# Reading a nanobody interface one step at a time

The target is antibiotic biosynthesis monooxygenase from Deinococcus psychrotolerans.

Target sequence: MMSTSVFIRHVTQPGERETVHSIWERHMAPNITTNGDHEAYFYCFDDNNQDVIVVYQQYTNAESAASFLQTPAYLAYLQEVEPYLMGPAEVTAASPIWVKKTS

Starting nanobody, numbered sequentially along the chain: EVQLVESGGGLVQAGESLRLSCAASGSLFDLVAMGWYRQPPGKQREGVAAINTKGTTVYAESVKGRFAISKANAKNTVYLQMNSLRPEDTAVYYCKVYLLFAGYWGQGTQVTVSS

Structure prediction before any mutation:
Amino acid sequence: MMSTSVFIRHVTQPGERETVHSIWERHMAPNITTNGDHEAYFYCFDDNNQDVIVVYQQYTNAESAASFLQTPAYLAYLQEVEPYLMGPAEVTAASPIWVKKTS
Amino acid sequence: EVQLVESGGGLVQAGESLRLSCAASGSLFDLVAMGWYRQPPGKQREGVAAINTKGTTVYAESVKGRFAISKANAKNTVYLQMNSLRPEDTAVYYCKVYLLFAGYWGQGTQVTVSS
């Protein structure tokens, strides 16, 4: 079983980064918090571009990634957030081949 | 690579119905959901309806009870049944396909509702 990493870069409509964050926090954060198959999730603001969000997430496997994306919360998030995004996300799927453990 | 074919738009009178369809083909092994957005003249694109592979649906509040999204089993085709159309439903309607790590848009189809 190999973990699946996803790197995502969103560009928001000008001045809408906090709007996108608020939509994500309402729909996504509670479901991520309780999802045991999210091994890591970092929701970050780009420090050099006020309209850019970068996300790293890591799932236990590709099936668990697909299962999370099938939730009603994710679907509601996708529909609500779209008007505030500027074009498609840049998405890189990757396999983590070395992970620093923290205890 | 994913290809989308949208159809079913056109000009109708207020109160009439239209059915949009969107067929996706290509590399769809990780399909998550399909949906519809619309862009009214001079306005921001907005979500209309979406359906995931488990059949879960979401709708914009402005279309609940009038529009119904469905999908064809064994095909990657989504339909939007639009009933009781109003002039404010006039927009270019776009199909969107969500894969696990990517999204694809159709080219859009015009729906015009005259009073």

All structures and binding outcomes here are computed predictions, not measurements.

## 1. T56N

T56, in the binder's CDR2, packs against target P72. The T56N variant is predicted to enhance affinity and becomes the parent sequence. Asparagine keeps the P72 contact, and binder K96 now also packs against target E82. A more polar side chain may suit this spot, though the local contacts show no clear cause.

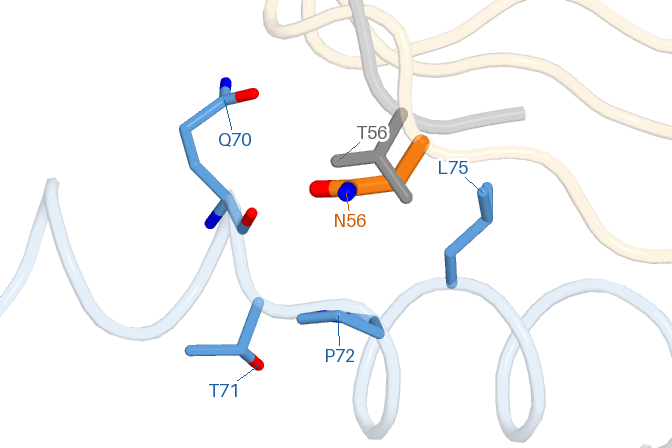
T56N near target Q70, T71, P72 and L75, with the old side chain gray, the new one orange and target residues blue. Only one of the repeated predictions is pictured each time, with dashes for its possible hydrogen bonds; the text follows the consensus of the predictions, so the two can differ.

## 2. L100R

In CDR3, L100 only grazes L69 on a target helix. The binder bearing L100R outperforms the parent sequence in the prediction and replaces it. Arginine packs properly against L69, probably because its long stem can lie along the leucine while its polar tip stays in water.

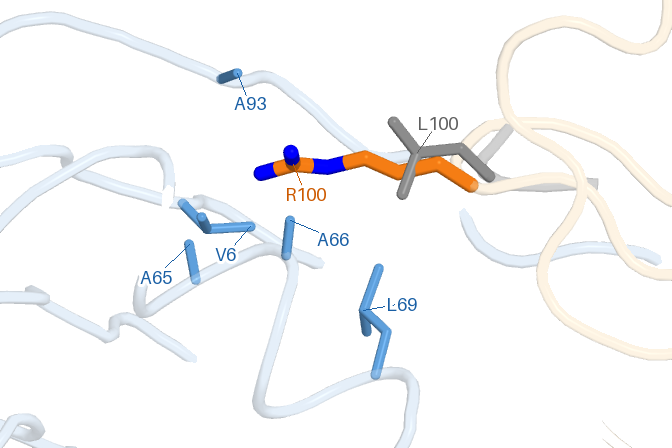
L100R with target V6, A65, A66, L69 and A93.

## 3. F101P

F101, also in CDR3, rests on the target's strand residues V91 and A93. Next to the parent sequence, the F101P variant is expected to bind far worse. No reliable binding pose emerges. Proline removes the aromatic ring covering this hydrophobic patch and restricts the loop backbone, and either could be responsible.

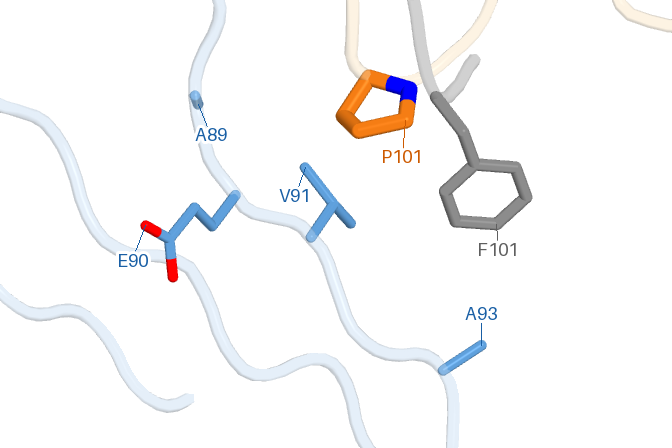
F101P overlaid on the parent's pose, with target A89, E90, V91 and A93.

## 4. K54H

K54 in CDR2 lies against target Q70. K54H is likely to be highly detrimental to binding. Histidine makes no consistent contact with the target, suggesting that its short, stiff ring cannot reproduce the way lysine lies against Q70.

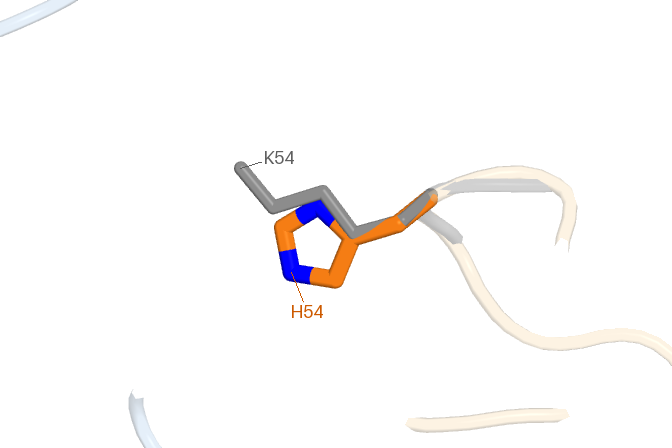
K54H, with the parent overlaid on the variant's pose.

## 5. T57P

CDR2 residue T57 just brushes target L75. Modelling makes T57P an affinity-reducing mutation. Proline has no lasting target contact, and neighbouring V58 loses its packing on target Q79, although binder V32 and Y98 gain hydrogen bonds to target Q70 and Q79, respectively. The constrained backbone probably disturbs how this stretch sits on the helix.

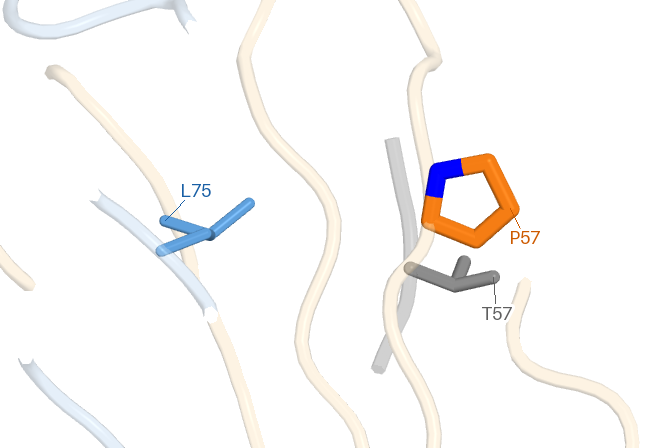
T57P beside target L75.

## 6. N56L

N56, introduced in step 1, packs against target P72. The binder bearing N56L is predicted to underperform the parent sequence. Leucine still packs on P72, so the contacts don't explain the drop. A larger, greasy side chain may be a poor match for a spot that is probably partly exposed to water.

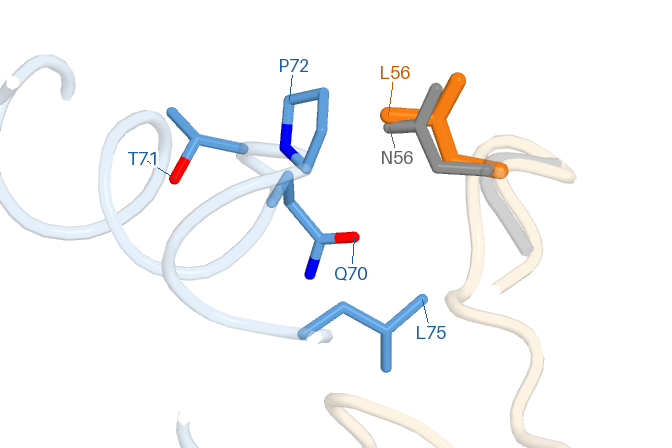
N56L with target Q70, T71, P72 and L75.

## 7. T53Q

T53 in CDR2 hydrogen-bonds to target Q70 through both its backbone and its side chain. The T53Q variant is computed to bind better and becomes the parent sequence. Glutamine keeps the backbone bond and trades the other for packing against Q70. Binder V32 gains a backbone hydrogen bond to that same residue, and binder N52 now packs on it, so the benefit plausibly comes from enclosing Q70 more snugly.

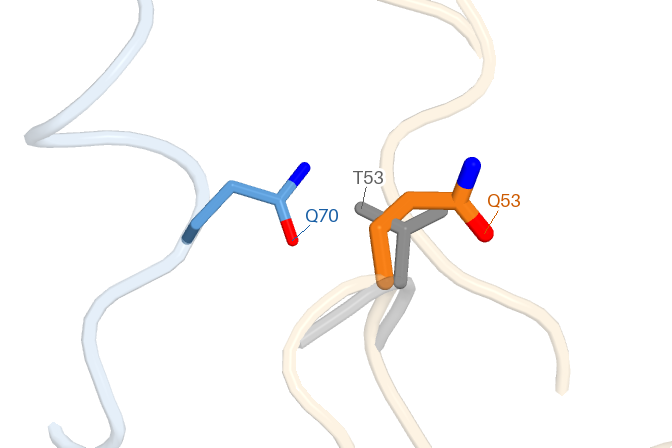
T53Q beside target Q70.

## 8. L31N, I51S and N52F

L31 in CDR1 grazes target Q70, and I51 in CDR2 grazes target L75. Its neighbour N52 packs on both and hydrogen-bonds to the Q70 backbone. Together, these mutations are likely to be very harmful to binding, and no dependable pose is found. Phenylalanine cannot make asparagine's hydrogen bond, and serine could weaken the nanobody's own packing, but no single mutation can be blamed.

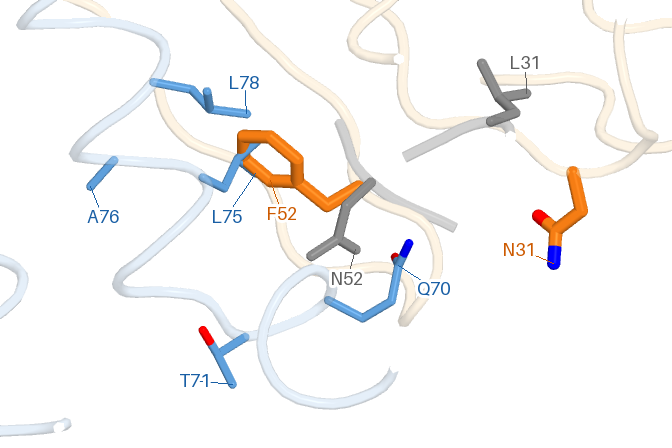
N52F and L31N overlaid on the parent's pose, with target Q70, T71, L75, A76 and L78.

## 9. T57V

Back in CDR2, T57 has only its glancing contact with target L75. T57V is predicted to be affinity-neutral, so threonine stays. Valine has nearly the same shape and touches L75 just as lightly. Taken with step 5, this suggests that backbone shape matters more here than the hydroxyl group.

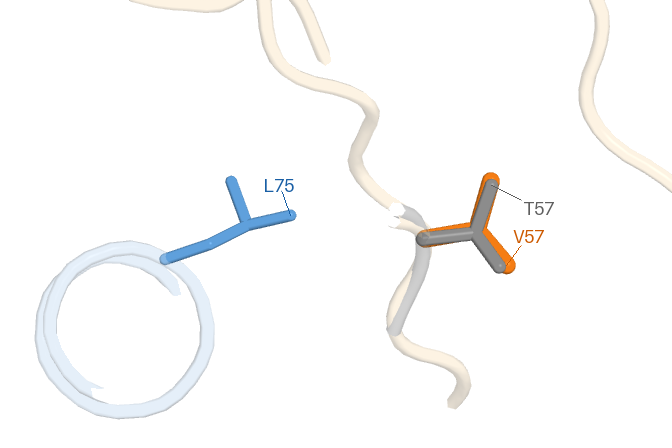
T57V beside target L75.

## 10. A50G

A50 in CDR2 packs its methyl group against target L75. The binder bearing A50G falls far short of the parent sequence in the prediction. Glycine only skims target L75 and Q79. Losing even one methyl may leave a gap against the helix, and the added backbone flexibility could compound the problem.

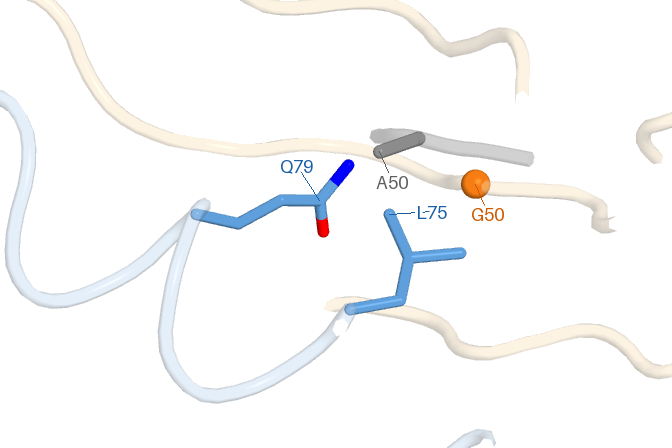
A50G with target L75 and Q79.

## 11. L31F

L31 in CDR1 makes marginal contact with target Q70. The L31F variant is expected to bind about as well as the parent sequence and is not kept. F31 hydrogen-bonds to Q70 through its backbone, while binder Q53 loses its packing there. The two effects may cancel, and the ring itself finds nothing on the target to rest on.

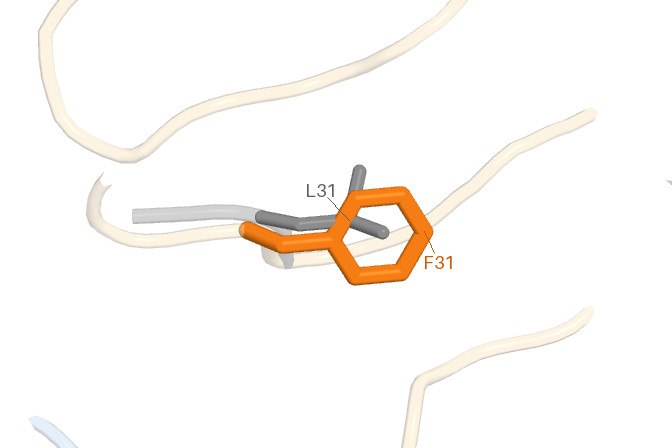
Close-up of L31F on the binder.

## 12. L31Y, N56L and V58P

L31 grazes target Q70, N56 packs on target P72, and V58 in CDR2 covers the target's helical L75, A76 and Q79. This combination is likely to damage binding severely, and it yields no trustworthy pose. N56L was already unfavorable alone, and proline could disrupt the broad contact at 58, but their shares can't be separated from that of L31Y.

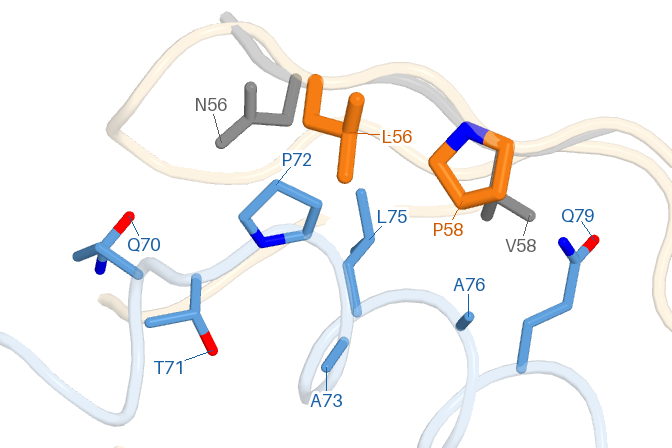
N56L and V58P overlaid on the parent's pose, with target Q70, P72, L75, A76 and Q79 among the residues drawn.

## 13. K54R

K54 in the parent sequence still packs against target Q70. K54R is predicted to reduce affinity sharply. The binder shifts pose, leaving arginine in faint contact with target Y84. Binder N52 loses its packing on Q70, and binder A49 loses its backbone hydrogen bond to target Q79. Positive charge is evidently not enough: given the histidine result too, lysine's slim, flexible shape seems to matter.

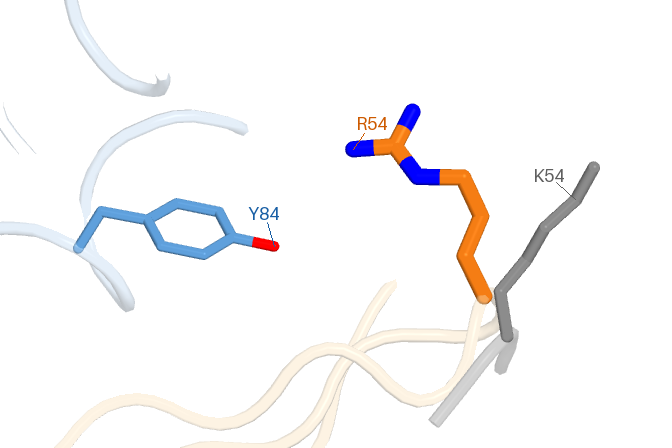
K54R near target Y84, with the parent overlaid on the variant's pose.

## 14. L31T, Y98I and R100I

L31 brushes target Q70, while in CDR3, Y98 packs on target L78 and R100 on target L69. The binder bearing all three mutations is computed to do far worse than the parent sequence. Each new residue keeps its predecessor's contact, but framework Y37 loses a hydrogen bond to the backbone of target Q79. The shorter, branched isoleucines may fit less well, though the contacts don't identify a culprit.

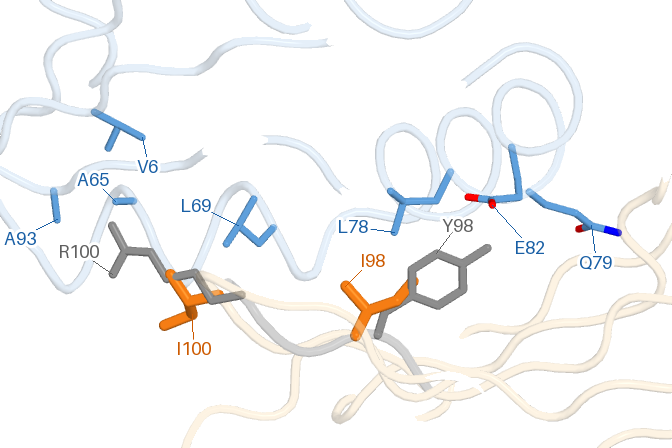
R100I and Y98I with surrounding target residues, including L69, L78, Q79 and E82.

## 15. F29E, A50L and A102G

F29 in CDR1 and A102 in CDR3 have no stable target contacts, and A50 packs on target L75. The triple variant is predicted to bind better and becomes the parent sequence.

L50 now spans target L75, L78 and Q79, G102 grazes target loop residue P88, and E29 makes no steady contact. Binder Y98 gains a hydrogen bond to target E82, while binder Y37 and A49 lose theirs to Q79. Fuller hydrophobic packing at 50 would fit the glycine result in step 10, but A50L is never tested alone.

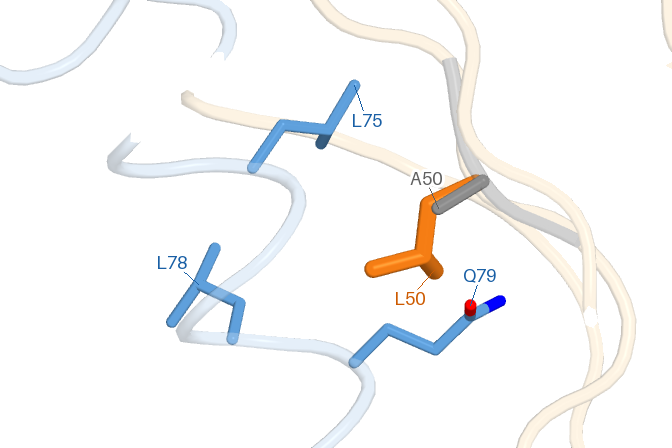
A50L with target L75, L78 and Q79.

## 16. R100Q

R100 in CDR3 packs against target L69. R100Q is likely to be neutral for binding, and arginine is retained. Glutamine makes the same contact, so the gain in step 2 probably owes more to a flexible stem with a polar end than to positive charge.

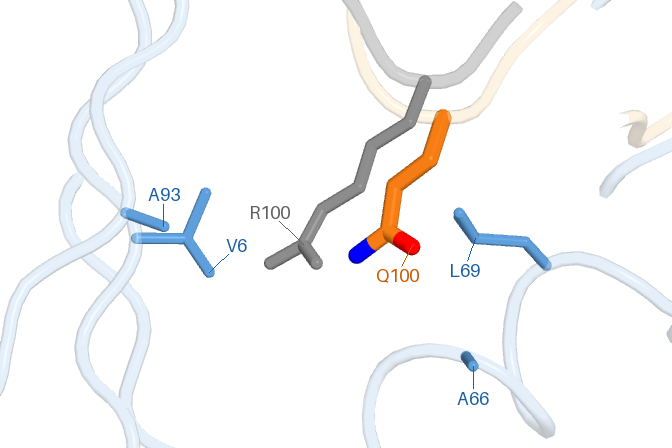
R100Q with target V6, A66, L69 and A93.

## 17. V32W

V32 in CDR1 packs on target L69 and Y74, and its backbone hydrogen-bonds to target Q70. V32W is modelled as strongly affinity-reducing. Tryptophan reaches target L78 as well, but the backbone bond disappears. Binder Q53 and R100 lose their packing on Q70 and L69, respectively, and binder Y98 loses its bond to target E82. The large ring probably wedges the surfaces apart.

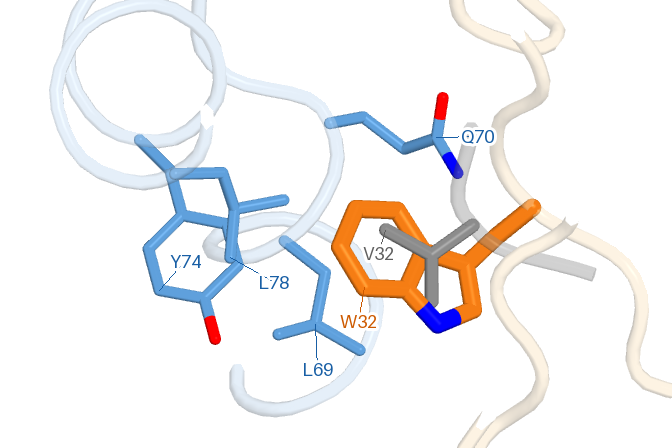
V32W with target L69, Q70, Y74 and L78.

## 18. N56G

N56 in CDR2 packs against target P72. The binder bearing N56G is predicted to perform like the parent sequence, which stays unchanged. Glycine gives up P72 and only brushes target L75, and binder N52 loses its packing on target Q70. The P72 contact therefore seems dispensable. Since asparagine also beats threonine and leucine, backbone preference or avoiding exposed hydrophobic groups may matter more here.

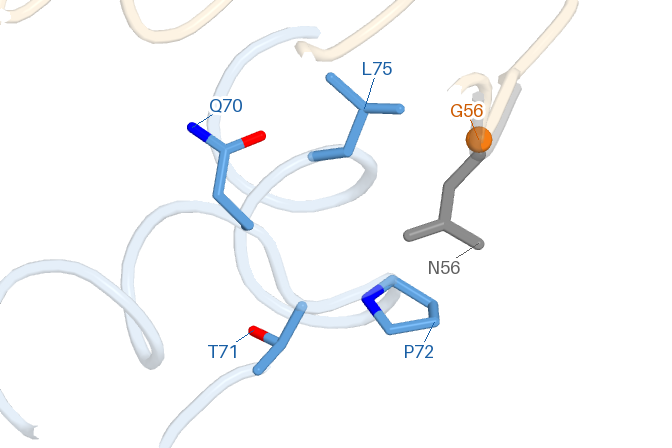
N56G with target Q70, T71, P72 and L75.

## What this target wants from a binder

The best design carries F29E, A50L, T53Q, T56N, L100R and A102G. It has a confidently modelled interface and is predicted to bind far better than the starting nanobody.

Final sequence: EVQLVESGGGLVQAGESLRLSCAASGSLEDLVAMGWYRQPPGKQREGVALINQKGNTVYAESVKGRFAISKANAKNTVYLQMNSLRPEDTAVYYCKVYLRFGGYWGQGTQVTVSS

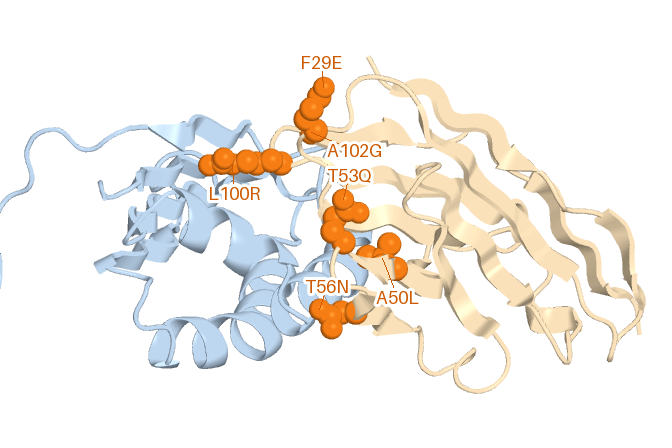
The final complex, with the target pale blue, the binder pale orange and side chains that differ from the start as orange spheres.

The predictions favor a close fit along the target's helical surface from L69 to P83. Target Q70 is a hub, held by the backbone of binder V32 and by binder N52, Q53 and K54. Glutamine is preferred to threonine at 53, and lysine to both replacements tried at 54.

The hydrophobic patches appear to want well-sized partners from the binder: compact V32 on L69 and Y74, L50 and V58 around L75, Y98 on L78, and F101 on V91 and A93. At binder position 100, flexible arginine or glutamine suits target L69, while 56 takes asparagine or glycine.

Target E82 forms a salt bridge with binder K96 and a hydrogen bond with binder Y98, and framework Y37 and W105 pack against it. Binder Y37 and Q44 also hydrogen-bond to the target backbone at L78 and P83. These framework and K96 contacts persist in the final model, but are untested by mutation.

In the binder, the predictions argue against tryptophan at 32, glycine at 50, histidine or arginine at 54, leucine at 56, and proline at 57 or 101.